# Shaping an antibody against a Veg protein

Our target is the Veg protein from Lachnospiraceae, or possibly one domain of it. The site combines a helical face with neighbouring strands and the tail of the chain.

Here is the target: MGKVDVKAVRNAVYRAIGSRVVVKANRGRHRFDVNEGVIKEVYPHLFMIQLNDSEDDTAKTVSYTYTDILTKDVQLQLCVE

And here is the starting antibody Fv: VH: EVKLLESGPGLVAPSESLSITCTISGFSDTNYDVSWIRQPPGKGLEWLGVILSDGDTYFNSLFKSRLSITRDNSKSQVFLEMDSLQTDDTAMYYCAKRLNKNPDVYWGQGTSVTVSS VL: EIVMTQSPKFMSTSIGDRVNITCKATQNTDNNVTWYQQKPGQSPQALIFLLFIYITGVPARFTGSGSGTDFTLTINNVKSEDLADYFCLQSYSDPLTFGSGTKLEIK

Folding the sequences together gives this model.
Amino acid sequence: MGKVDVKAVRNAVYRAIGSRVVVKANRGRHRFDVNEGVIKEVYPHLFMIQLNDSEDDTAKTVSYTYTDILTKDVQLQLCVE
Amino acid sequence: EVKLLESGPGLVAPSESLSITCTISGFSDTNYDVSWIRQPPGKGLEWLGVILSDGDTYFNSLFKSRLSITRDNSKSQVFLEMDSLQTDDTAMYYCAKRLNKNPDVYWGQGTSVTVSS
Amino acid sequence: EIVMTQSPKFMSTSIGDRVNITCKATQNTDNNVTWYQQKPGQSPQALIFLLFIYITGVPARFTGSGSGTDFTLTINNVKSEDLADYFCLQSYSDPLTFGSGTKLEIK
């Protein structure tokens, strides 16, 4: 994977800051972690979502790498509405 | 729920002008861009132009001399006007709205315009 | 103007097959390519924005790939509801341009 590919993914995620997303991560053996939240922060190698937590005064966050999107270990889905 | 609805004349005589209204509902602010796209029967999509939230417009250069796009934020409406229609301007005309900074996601159902010979 | 050359124009396939639809751009698009599906009698609907961002509800069997000037939409395990026209769009430079479209038919 080239550095240009990582930059392209980062730019796409940056354009989606503030959007509600579903992130599906493949954990192997047909297991998937699914998280839903809002894209809050973009860093050089990873981005963070703030989870949808109904009673939490302190928001929880989860991070994902751009390389995982390129390898399709992680799929980013934009919520329309 | 965001909805866009195109309203146009249906039938236009050659050399006359076309006016289509796009009405946007289900969205509470005016900070959005609206694109116009057409699809001739049995053919692909042609991007016509866009009006930004601030009123700035950008047009496909092939159509620029014949197009005007305006907006009335108080009514949540955007207007497409096209002059000097010919039979090859017959098409389904769509308006579309962007989701955040992404390309157009919300499309209207389209309005059919026929230019009679 | 960036020209998007889409192929094939027509494809007839069977349920369960894998389908690849390609777009080639005449110039760099900085990966500003979006894929649309248009079912018969409907307006186009977005599938994949900017190659990497999917719309919720799009089945996992749809994937986008490519970079530079060559882009591919892959449909794995084709189903009857995938009968549609498919278009790419470059949104890098004005005028925005669509590919000519691919009609997918199911045997």

Numbering is sequential along each chain. Antibody residues are marked heavy or light; all others belong to the target. Every structure and outcome here is computed rather than measured, so real binding may differ.

At the outset, light CDR2 lies against the helix around Ala12 and pairs its backbone with Leu76 and Leu78. Heavy CDR3 reaches Ser19, Leu78 and Val80. We build each candidate on the best design so far, the template, and compare the two.

## 1. Heavy Leu99Val + light Leu50Phe

Heavy Leu99 rests on Leu78, and light Leu50 on Ala12 and Arg15. With these substitutions, predicted affinity is essentially unaltered. Both new residues keep the same partners, and light Asp30 gains a salt bridge to Arg15 without evident benefit. The template stays.

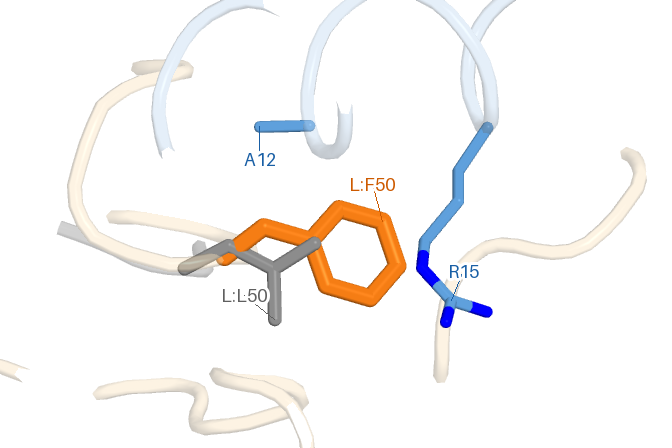
Light Leu50Phe, with the old side chain gray, the new one orange, and target Ala12 and Arg15 blue. Dashes in these pictures mark polar contacts in a single prediction; the text goes by what most predictions agree on, which may be fewer bonds.

## 2. Light Leu50Tyr

Now tyrosine replaces the leucine facing Ala12 and Arg15. This candidate is predicted to be a stronger binder and becomes the template. The ring touches the same pair, while light Asn32 settles against Arg15. In these surroundings, a polar aromatic may help seat the arginine.

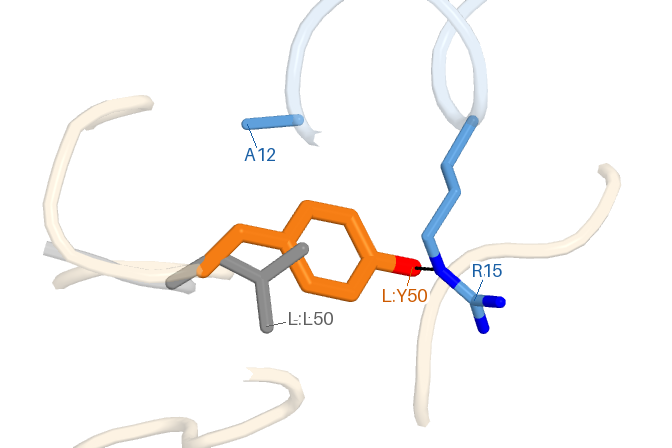
Light Leu50Tyr beside target Ala12 and Arg15.

## 3. Heavy Asn102Trp

Heavy Asn102 hydrogen-bonds to Ser19. When we examine modelled binding with tryptophan here, the result is parity with the template, which we keep.

Tryptophan retains that bond and adds packing against Arg15, Ala16 and Leu78, while heavy Lys101 engages Arg15. However, heavy Asn100 loses its bond to Ser19, and light Asn32 its packing against Arg15. The gains and losses may cancel.

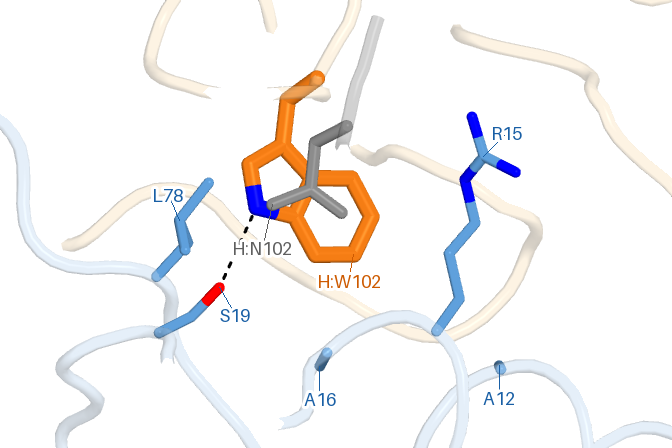
Heavy Asn102Trp among target Ala12, Arg15, Ala16, Ser19 and Leu78.

## 4. Light Tyr54Trp

Light Tyr54 leans on Gln75, and its backbone bonds to those of Leu76 and Leu78. With tryptophan, computed affinity increases, and we carry the substitution forward.

The backbone pairing survives, the ring spans Gln75 and Gln77, and heavy Asn100 gains a bond to the Gly18 backbone. A broader ring plausibly shelters the paired strands better.

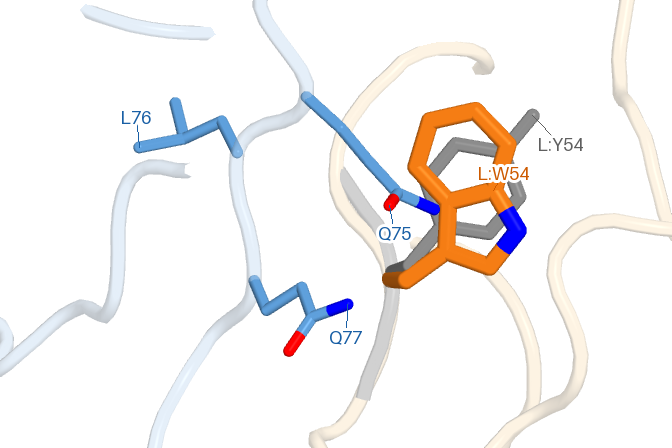
Light Tyr54Trp alongside target Gln75, Leu76 and Gln77.

## 5. Light Tyr50Leu

Here the tyrosine over Ala12 and Arg15 returns to leucine. Expected binding is worse than the template's, so tyrosine stays.

Leucine touches both residues, but three polar links disappear: light Asp30 to Arg15, heavy Asn100 to Gly18, and heavy Asn102 to Ser19. This position seems to act through the surrounding interface.

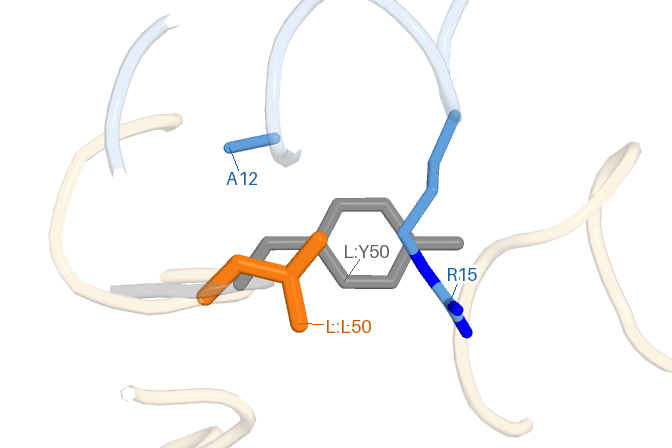
Light Tyr50Leu next to target Ala12 and Arg15.

## 6. Light Trp54Arg

Light Trp54 covers Gln75 and Gln77 beside the paired backbones. With arginine, predicted affinity is severely compromised, and the template stands. The antibody cannot be placed reliably on the target, so we have no contacts to interpret. Perhaps a flexible, charged side chain cannot supply the ring's flat surface.

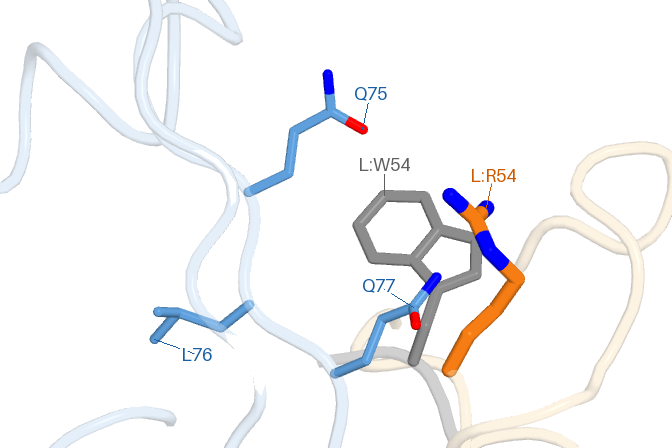
Light Trp54Arg with target Gln75, Leu76 and Gln77.

## 7. Light Asp30Glu + light Tyr50Leu

Light Asp30 forms a salt bridge with Arg15, and light Tyr50 touches Ala12 and Arg15. This candidate is modelled as a weaker binder, and we set it aside.

The glutamate pairs with Lys7 instead, leucine keeps tyrosine's partners, and light Asn31 meets Ala8. Heavy Asn100 loses its Gly18 bond, and light Asn32 its Arg15 packing. Given candidate 5, leucine alone could account for the decline.

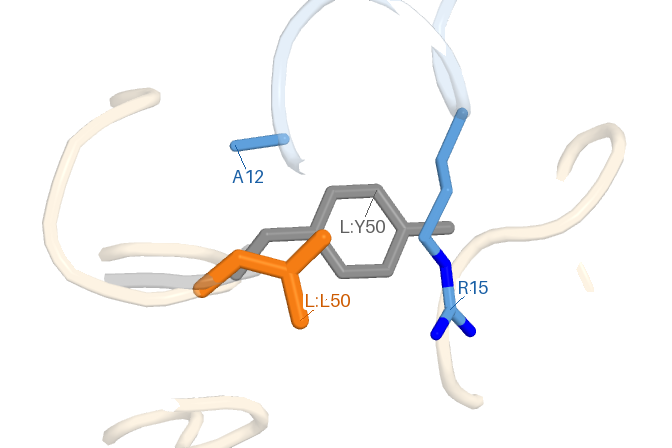
Light Tyr50Leu facing target Ala12 and Arg15.

## 8. Light Asp30Glu

Now we only lengthen the acid that pairs with Arg15. For predicted binding, the result is parity, and the template is unchanged. The salt bridge gives way to a hydrogen bond from the glutamate's backbone to Arg15, suggesting that this charge pair is dispensable.

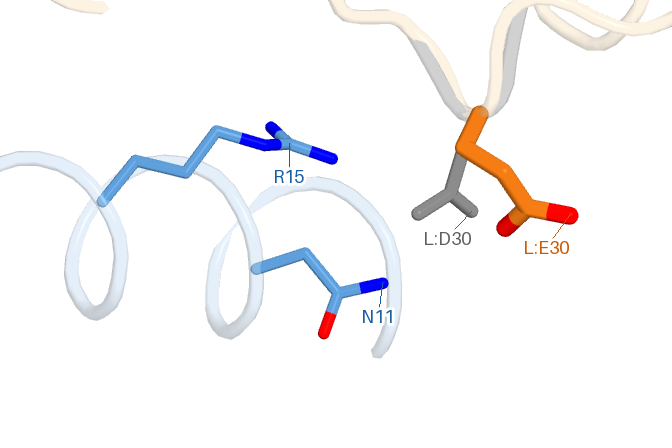
Light Asp30Glu near target Asn11 and Arg15.

## 9. Light Asn31Thr + light Trp54Arg

Light Asn31 only grazes Ala8, while light Trp54 lies along Gln75 and Gln77. Following both substitutions, computed affinity decreases sharply, and we keep neither.

Threonine meets Ala8 and Ala12, and light Phe52 shifts from Ala8 toward Val4 and Ala12. Arginine keeps the Leu78 backbone bond but loses the Leu76 bond and the glutamine packing. Candidate 6 makes it the likely cause.

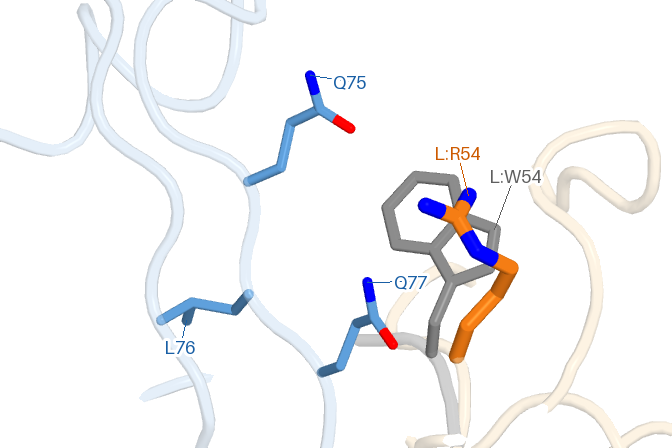
Light Trp54Arg beside target Gln75, Leu76 and Gln77.

## 10. Heavy Lys101Pro + heavy Val105Ala

Heavy Lys101 has no consistent partner, and heavy Val105 sits against Val80. Expected binding is far worse than that of the template, which remains.

Proline contacts Arg15 and Ala16, and heavy Tyr106 meets Glu81, but alanine scarcely reaches Val80. The loop also loses its hydrogen bonds to Gly18 and Ser19. Proline may distort the loop, or alanine may leave a gap; we cannot separate the two.

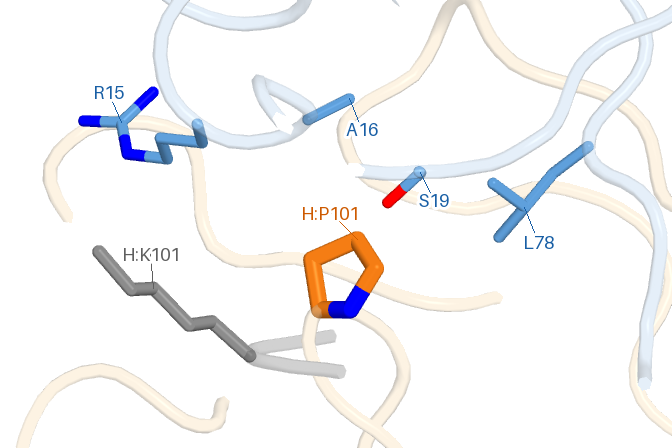
Heavy Lys101Pro with target Arg15, Ala16, Ser19 and Leu78.

## 11. Heavy Asn102Leu + light Asp30Glu

Heavy Asn102 bonds to Ser19 and touches Leu78; light Asp30 pairs with Arg15. In modelled binding, the result is a gain, and both substitutions enter the template.

Leucine lies against Arg15, Ala16 and Leu78, and heavy Lys101 makes a backbone bond with Arg15, though some contacts lapse, including light Trp54 against Gln75. The glutamate merely brushes Lys7 and Asn11 and was neutral alone, so leucine probably drives the gain. It covers the patch that tryptophan reached without costing heavy Asn100 its Ser19 bond.

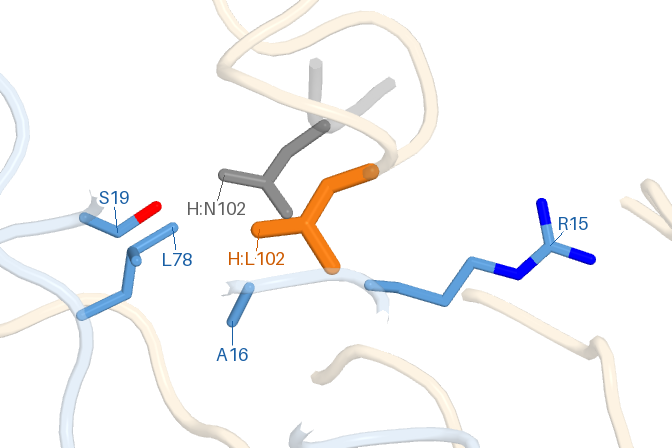
Heavy Asn102Leu among target Arg15, Ala16, Ser19 and Leu78.

## 12. Light Asn31Thr + light Phe49Met

Light Asn31 now rests on Ala8, and light Phe49, in the framework, on Leu78. This candidate is predicted to be a stronger binder, and we adopt it.

Threonine stays against Ala8, while methionine hardly reaches Leu78. Heavy Asn100 bonds to the Ile17 backbone, light Trp54 regains Gln75, and light Ser67 leaves Gly2 and Lys3. The interface may be settling differently, but the contacts single out neither substitution.

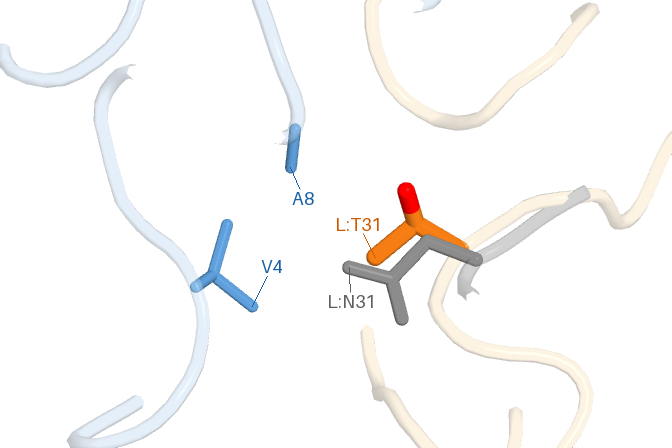
Light Asn31Thr near target Val4 and Ala8.

## 13. Light Thr56Ser

Light Thr56 bonds to the Leu78 backbone through both its backbone and its side chain. With serine, computed affinity is maintained, and the template stays. Only the backbone bond remains, and heavy Lys101 loses a contact with Tyr14. The side-chain bond apparently contributes little.

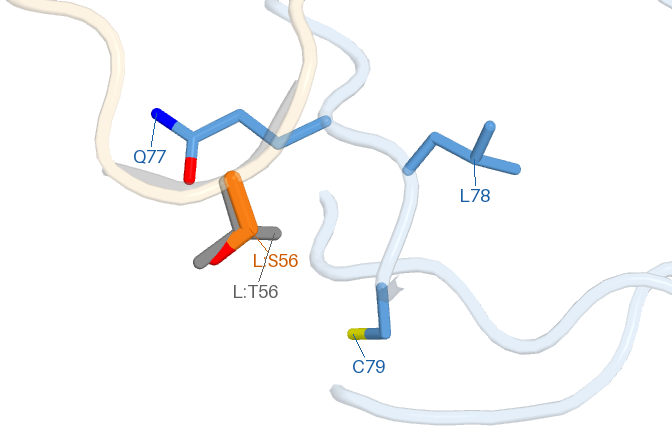
Light Thr56Ser alongside target Gln77, Leu78 and Cys79.

## 14. Light Trp54Arg

In this template, light Trp54 touches Gln75 and pairs with Leu76 and Leu78. With arginine, expected binding is far worse, so tryptophan stays.

Both backbone bonds persist, but the Gln75 packing goes, as does heavy Lys101's contact with Tyr14. These small changes hardly explain so large a loss, though they suggest that backbone pairing alone is insufficient.

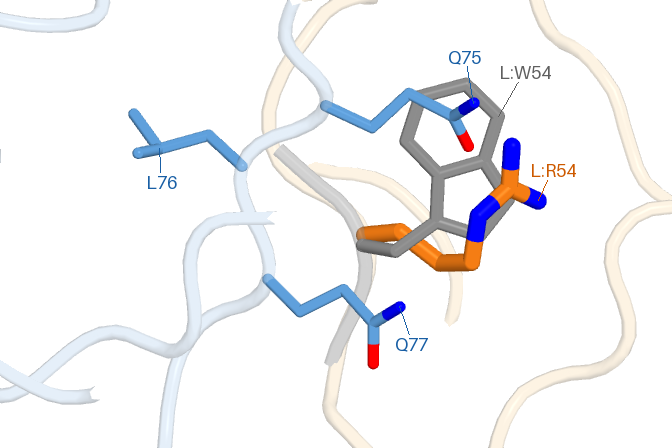
Light Trp54Arg next to target Gln75, Leu76 and Gln77.

## 15. Light Tyr50Leu

Light Tyr50 still lies over Ala12 and Arg15. With leucine, predicted affinity is improved, and this candidate becomes the template.

Leucine keeps both partners, light Asn32 and light Ser91 gain hydrogen bonds to Arg15, and heavy Val105 reaches Leu78. The same substitution hurt in candidate 5. Perhaps, with heavy Leu102 now against Arg15 and nearby light residues changed, a smaller side chain lets the arginine find new partners.

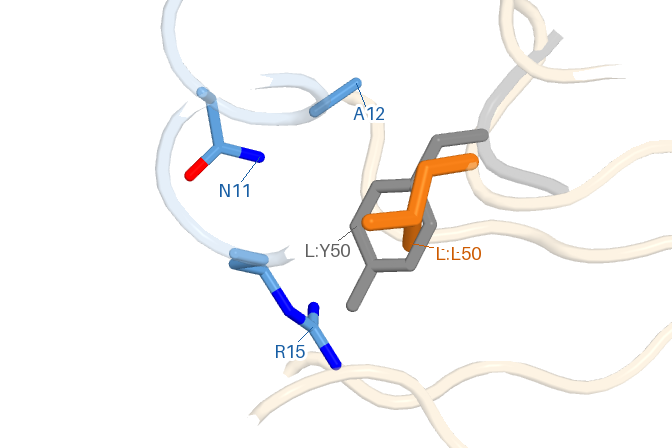
Light Tyr50Leu with target Asn11, Ala12 and Arg15.

## What this target wants

Candidate 15 is the best design overall, with a confidently modelled interface and far better predicted binding than the start. It carries heavy Asn102Leu + light Asp30Glu + light Asn31Thr + light Phe49Met + light Tyr54Trp.

Here is its sequence: VH: EVKLLESGPGLVAPSESLSITCTISGFSDTNYDVSWIRQPPGKGLEWLGVILSDGDTYFNSLFKSRLSITRDNSKSQVFLEMDSLQTDDTAMYYCAKRLNKLPDVYWGQGTSVTVSS VL: EIVMTQSPKFMSTSIGDRVNITCKATQNTETNVTWYQQKPGQSPQALIMLLFIWITGVPARFTGSGSGTDFTLTINNVKSEDLADYFCLQSYSDPLTFGSGTKLEIK

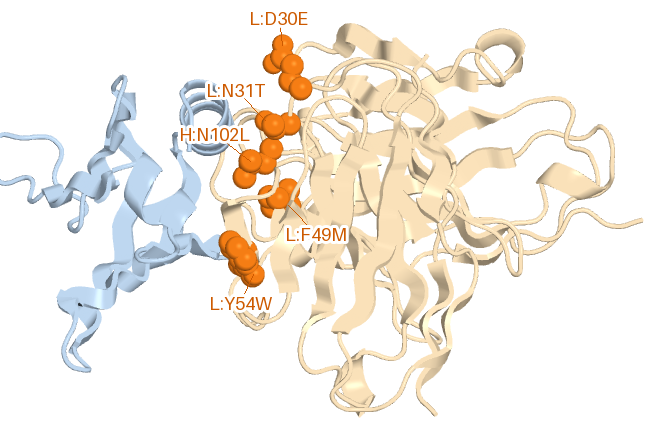
The whole final complex, with the target pale blue, the antibody pale orange, and side chains that differ from the start as orange spheres.

The predictions favor backbone pairing of light 54 and light 56 with the Leu76 to Leu78 strand. Light 54 does best with tryptophan, while light 56 accepts threonine or serine. Around them, light Phe52, light Ile53, light Ile55 and heavy Val105 cover hydrophobic surface from Ala8 and Ala12 across to Leu78 and Val80.

At Arg15, they favor packing and hydrogen bonds, with no need for a salt bridge. Leucine suits heavy 102, and light 50 prefers tyrosine in the earlier surroundings but leucine in the final ones. Light Thr31 and light Met49 are supported only as a pair.

Finally, the predictions favor keeping heavy CDR3 bonded to Ser19, and avoiding both arginine at light 54 and the combination of heavy Pro101 with heavy Ala105.